Designing a minibinder against a Gordonia cupin

An arginine, followed in sequence by two acidic residues, marks this site on the Cupin 2 conserved barrel domain-containing protein from Gordonia. The site also includes nonpolar strand residues and several loops.

Target sequence: MTARASNVAEWTEVGGLDAIEDGPRADRPLVKVEAREDGVTVVRIAFTGGQRMPDHQAAQPILIMGQHGRVEVNIAGTAVAVTPGRAVHIAANVRHELSAQDAASVTLLVLNSAEA

Starting binder, 87 residues: MSEEEIERLAREAYREFRRYRRRRGRGEVVDMEELNKIMSPRTEQLIYYLEEMAEKGDSKAALLYRLVMREGPKGRAYRVLRRVIRR

Co-folded model of the target and the binder:
Amino acid sequence: MTARASNVAEWTEVGGLDAIEDGPRADRPLVKVEAREDGVTVVRIAFTGGQRMPDHQAAQPILIMGQHGRVEVNIAGTAVAVTPGRAVHIAANVRHELSAQDAASVTLLVLNSAEA
Amino acid sequence: MSEEEIERLAREAYREFRRYRRRRGRGEVVDMEELNKIMSPRTEQLIYYLEEMAEKGDSKAALLYRLVMREGPKGRAYRVLRRVIRR
Repeated sequence: MTARASNVAEWTEVGGLDAIEDGPRADRPLVKVEAREDGVTVVRIAFTGGQRMPDHQAAQPILIMGQHGRVEVNIAGTAVAVTPGRAVHIAANVRHELSAQDAASVTLLVLNSAEA
Repeated sequence: MSEEEIERLAREAYREFRRYRRRRGRGEVVDMEELNKIMSPRTEQLIYYLEEMAEKGDSKAALLYRLVMREGPKGRAYRVLRRVIRR
């Protein structure tokens, strides 16, 4: 019998979360999955000026943390500014929209096992 | 098929799914449909995985997928998937 070891690492470093997008203007921000761990998926969202992430919702709670610049987060009609040192928690199934007037980036954590 | 057999297959599928997520999971998300899948509950993500593997000819994934789709979210197979993931 050959036992297969779990592919779950005990720890993982995630870097570059404050990186911004410095390229041609596009209609949407860069969205990149930087890590997928048990309990959390780490997503970097990097805006150039004038971009928006259309209104949507997650079926999991999320935490949006400022990394560079200013991102406006519209949550159920309320606008919240997210900048470095600030974060907003959004419950599952609550609609939100993100936008930035200038280059900016945020980390979005998808909280996959909030019940554990 | 007994619940014990379903659970054994589900645990195996979940282990494979976790490896798949780690191997494939980093990179740019190119559209909102993909983003919505990433942000869906883990049980639904596992079901998306089973569908993909069934399309690629994995007979165990196909069986689990058909049971889940036939029985729906209140069915036994779905509940077993949720139980396996919660561990």

All structures and binding outcomes here come from computation, and none has been measured. Every substitution is made in the binder, and each trial builds on, and is compared with, the best design so far.

What follows from changing arginine 22 to tyrosine and methionine 39 to alanine? The calculation shows no real preference, so neither is kept. The binder loses a salt bridge to target Glu37 and packing against target Leu108 and Val110. Binder Pro41 newly meets target Glu115, but the contacts do not clearly explain the tolerance.

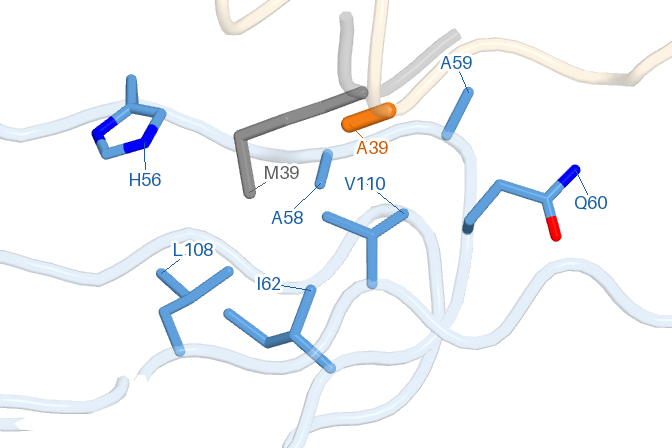
Methionine 39 to alanine, old side chain gray and new orange, with target residues including Ala58, Leu108 and Val110 in blue. These views use one predicted model apiece and draw its polar contacts as dashes; the discussion ignores those that don't recur across predictions.

How does the binder fare with tyrosine 14 to histidine, valine 29 to tryptophan and isoleucine 38 to tryptophan? The set is disfavored, and no reliable binding arrangement emerges. Binder Val29 and Ile38 rest against target Val31 and Val33, where tryptophans may be too bulky, though no substitution is tested alone.

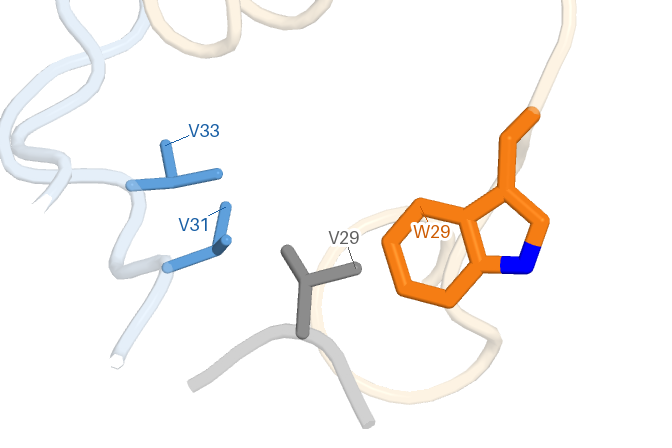
Valine 29 to tryptophan, overlaid on the earlier pose beside target Val31 and Val33.

What does asparagine 36 to aspartate do in the second helix? It is strongly favored by the calculation and carried forward. Asparagine has no steady partner, whereas aspartate hydrogen-bonds to target His56, plausibly because a carboxylate is a better acceptor. Other contacts rearrange and may contribute: binder Val29 loses its backbone bond to target Val31, while binder Glu28 gains one to target Val33 and a salt bridge to target Arg36.

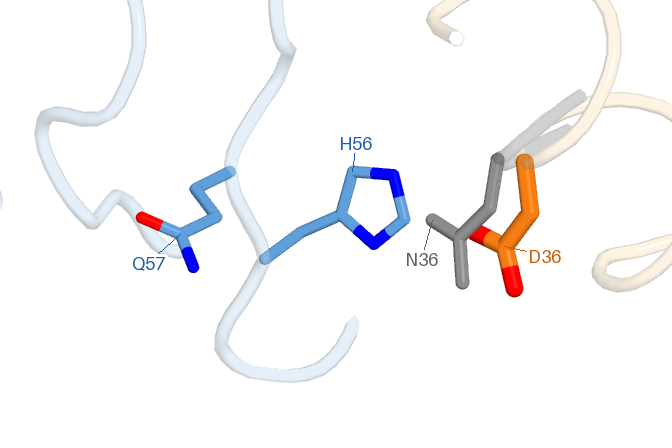
Asparagine 36 to aspartate, with target His56 and Gln57.

What about glycine 27 to phenylalanine, aspartate 36 to lysine and isoleucine 85 to lysine? The calculation strongly disfavors them and cannot place the binder with confidence. Lysine cannot accept a hydrogen bond from target His56, and phenylalanine may disturb strand pairing with target Val33. Binder Ile85 has no steady contact to lose, but the effects cannot be separated.

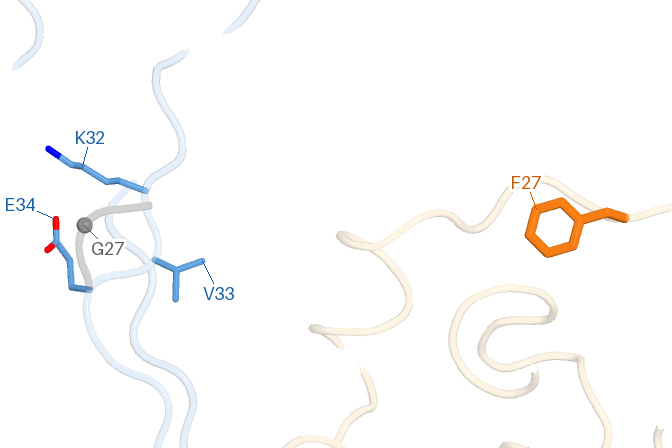
Glycine 27 to phenylalanine, overlaid on the earlier pose beside target Lys32, Val33 and Glu34.

How does arginine 86 to serine fare? The outcome is about the same, and arginine stays. Either side chain in this fifth-helix position only grazes target Ala114 and Glu115, so little seems to be at stake.

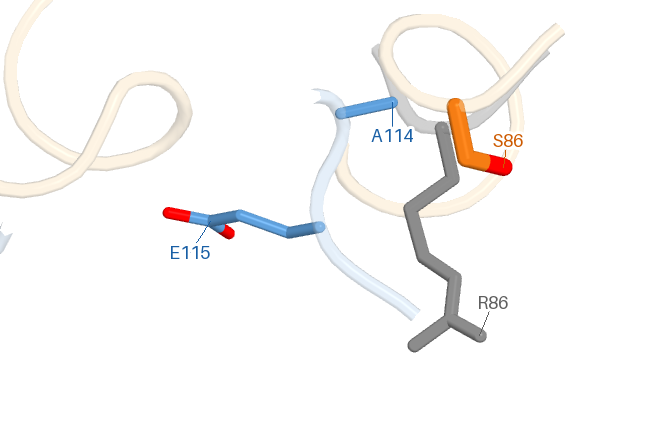
Arginine 86 to serine, with target Ala114 and Glu115.

What comes of isoleucine 85 to valine, next door? The calculation is indifferent, and the substitution is dropped. Neither residue holds a steady contact with the target, which probably explains why.

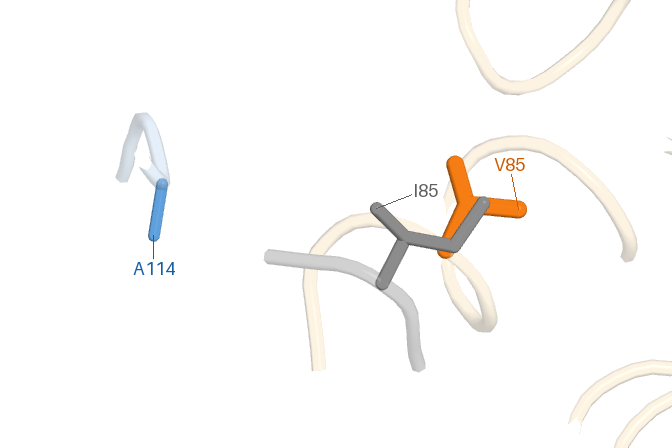
Isoleucine 85 to valine, with target Ala114.

What happens when arginine 42 to methionine joins arginine 86 to serine? The pair is favored, and both enter the best design so far. In the binder's third helix, Arg42 bonds to the backbone of target Asp38; methionine instead lies against target Asn112 and Ser113 and makes a backbone bond with the latter. Binder Met39 also gains a backbone bond to target Gln60. Since the serine alone was neutral, methionine is the likely cause, perhaps fitting this loop better.

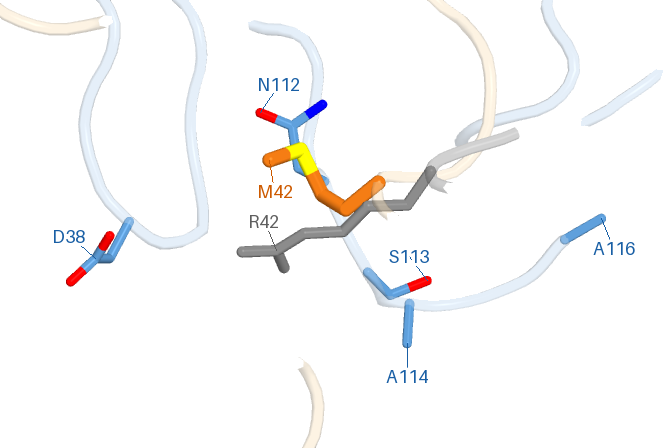
Arginine 42 to methionine, with target Asp38, Asn112 and Ser113.

What is the effect of glutamate 28 to arginine, in the binder's strand? It is disfavored by the calculation. The backbone bond to target Val33 survives, but the salt bridge to target Arg36 disappears, suggesting that a negative charge suits this spot.

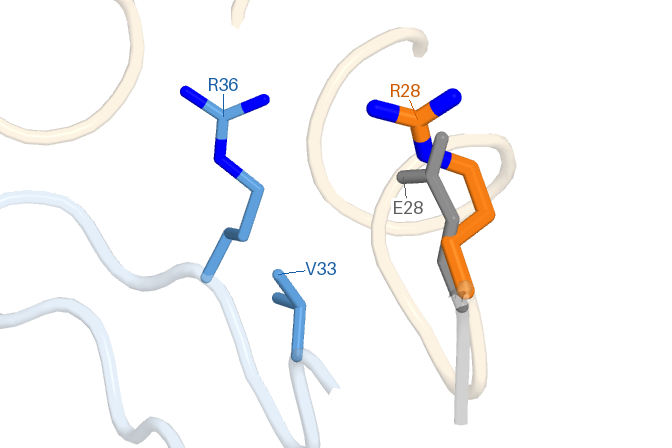
Glutamate 28 to arginine, with target Val33 and Arg36.

And if glutamate 28 to arginine comes with proline 41 to threonine? The pair is neither favored nor disfavored, and is not kept. The salt bridge is again lost, and threonine only brushes the target where proline lay against its Glu115 and Ala116. However, binder Ser40 gains a backbone hydrogen bond to target Gln60. Threonine appears to offset the charge reversal, possibly by freeing the loop from proline's rigid ring.

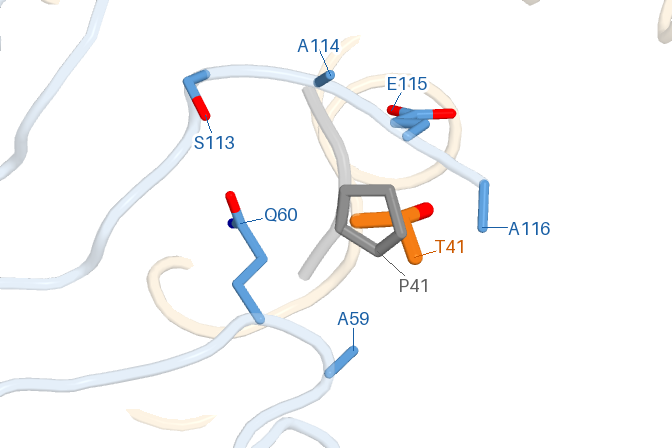
Proline 41 to threonine, with target Ala59, Gln60 and Glu115.

How do glutamate 28 to arginine, leucine 35 to phenylalanine and methionine 39 to glutamine fare together? The calculation disfavors them. Both new second-helix residues touch target His56, phenylalanine by packing and glutamine by a hydrogen bond, but binder Arg28 sits near the like charge of target Arg36. That reversal, disfavored alone, could account for the result.

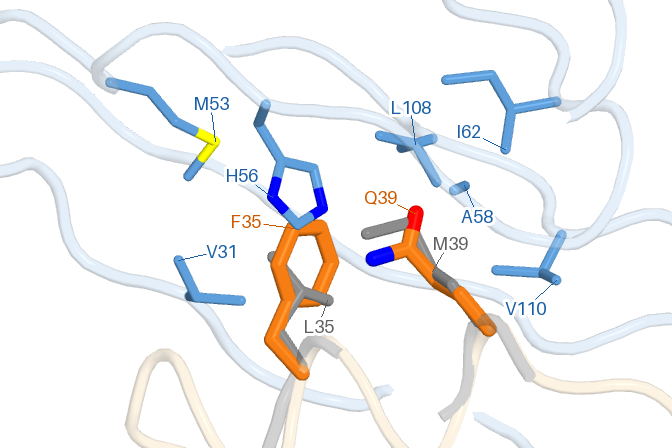
Methionine 39 to glutamine and leucine 35 to phenylalanine, with target Val31, Met53, His56 and Ala58.

What results from glycine 25 to alanine, leucine 35 to phenylalanine and arginine 76 to leucine? This set is strongly disfavored. The binder shifts, with position 25 losing its backbone bond to target Ala35 and position 35 its hold on target Val31 and Met53. Position 76 has no steady contact either way. The larger ring may fit poorly, but no single cause is isolated.

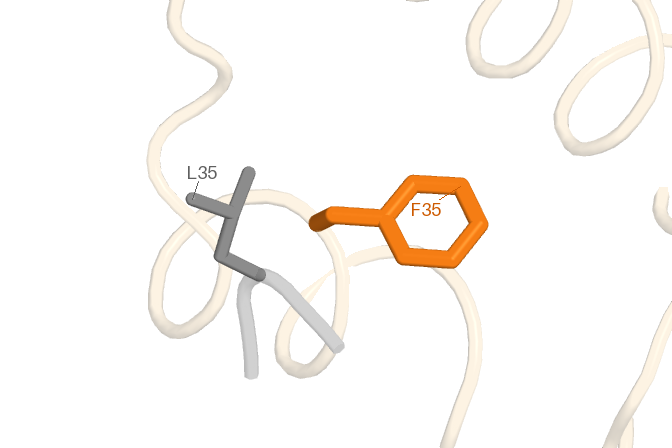
Leucine 35 to phenylalanine, with the old binder overlaid on the new pose and no target residue near enough to draw.

What does threonine 43 to alanine do in the third helix? The calculation disfavors it. Threonine hydrogen-bonds to the backbone of target Ala114 through both its own backbone and its side chain, while alanine hardly reaches that residue. The hydroxyl probably helps secure this target loop.

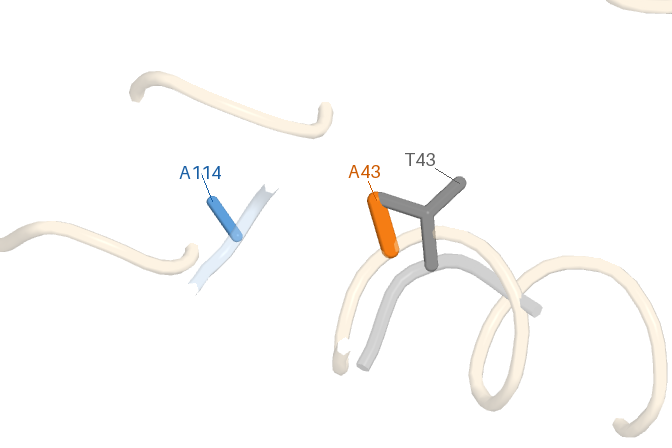
Threonine 43 to alanine, with target Ala114.

How does glycine 27 to histidine turn out? It is disfavored. Histidine keeps the backbone bond to target Val33, adds packing there and bonds to target Arg36, while binder Met32 loses touch with target Met53. These contacts do not readily explain the result; glycine's small size or flexibility may matter.

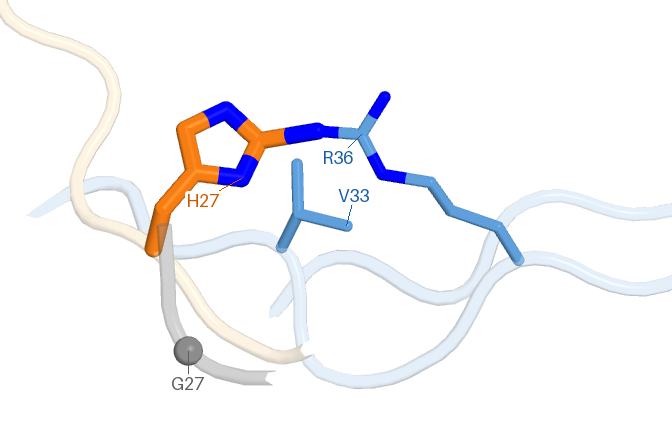
Glycine 27 to histidine, with the old binder overlaid on the new pose beside target Val33 and Arg36.

What follows from glycine 25 to alanine, methionine 39 to glutamine and proline 41 to threonine? The calculation favors the trio, and all are carried forward. Binder Gln39 keeps the backbone bonds to target Ala59 and Gln60, Thr41 rests on target Glu115, and Ser40 again bonds to target Gln60. Hydrogen bonds to target Ala35, His56 and Ser113 are lost, so the contacts explain the gain only partly. Threonine's earlier showing makes it a plausible contributor, though it is not isolated here.

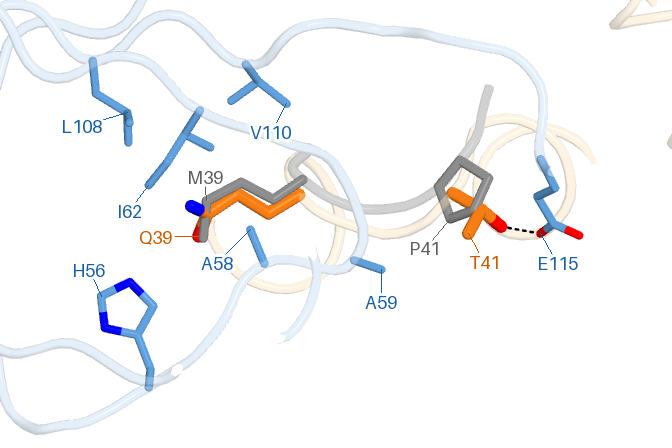
Methionine 39 to glutamine and proline 41 to threonine, with target Ala58, Ala59 and Glu115.

What about arginine 21 to methionine, leucine 35 to valine and tyrosine 78 to phenylalanine? They are strongly disfavored by the calculation. In the first helix, methionine still lies against target Arg36 but lacks arginine's hydrogen bonds to target Thr41 and the backbone of target Glu37. The shorter valine reaches target Met53 but no longer target Val31. Either loss could matter, while position 78 has no steady contact before or after.

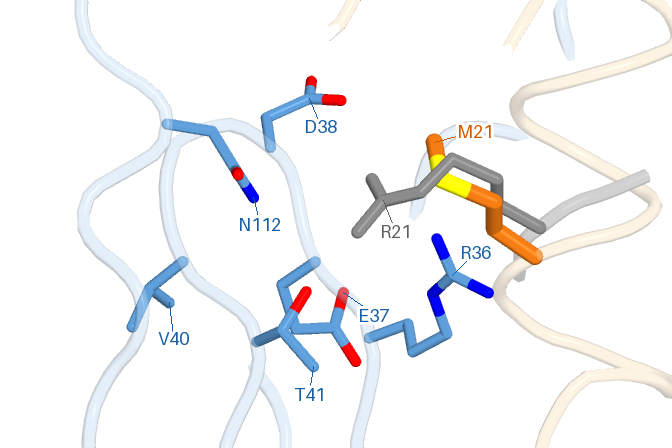
Arginine 21 to methionine, with target Arg36, Glu37 and Thr41.

What do valine 29 to glutamine and arginine 82 to leucine bring? The outcome is essentially unchanged, and neither is kept. Binder position 29 leaves target Lys32 but stays against target Leu30, and position 82 meets target Glu115 with either side chain, suggesting some latitude at both.

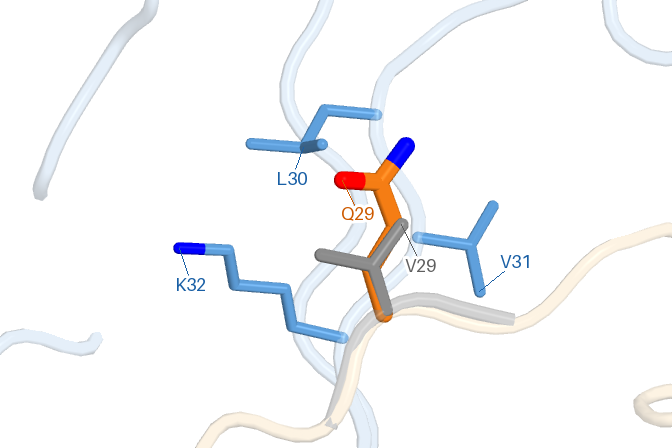
Valine 29 to glutamine, with target Leu30, Val31 and Lys32.

The best design overall carries glycine 25 to alanine, asparagine 36 to aspartate, methionine 39 to glutamine, proline 41 to threonine, arginine 42 to methionine and arginine 86 to serine. It is strongly favored over the start, and its interface is predicted with confidence.

Final sequence: MSEEEIERLAREAYREFRRYRRRRARGEVVDMEELDKIQSTMTEQLIYYLEEMAEKGDSKAALLYRLVMREGPKGRAYRVLRRVISR

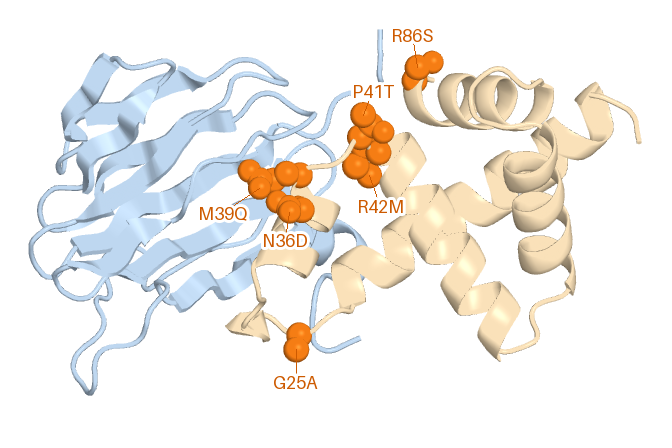
The final complex, with the target pale blue, the binder pale orange and side chains that differ from the start as orange spheres.

Against this target, the predictions favor a binder strand that pairs with target Val33, with glycine at binder position 27 and glutamate at 28 facing target Arg36. They favor aspartate at 36, although its bond to target His56 does not persist, and methionine at 42 and threonine at 43 along the target's terminal loop. Evidence from combined substitutions also supports binder Arg21 for hydrogen bonding, Leu35 against target Val31 and Met53, and threonine at binder position 41. Binder positions 22, 29, 39, 82, 85 and 86 tolerate some change. The predictions argue against reversing the charge at 28, enlarging 27 or removing the hydroxyl at 43, and, less certainly, against lysine at 36, resizing 35 or placing tryptophans at 29 and 38.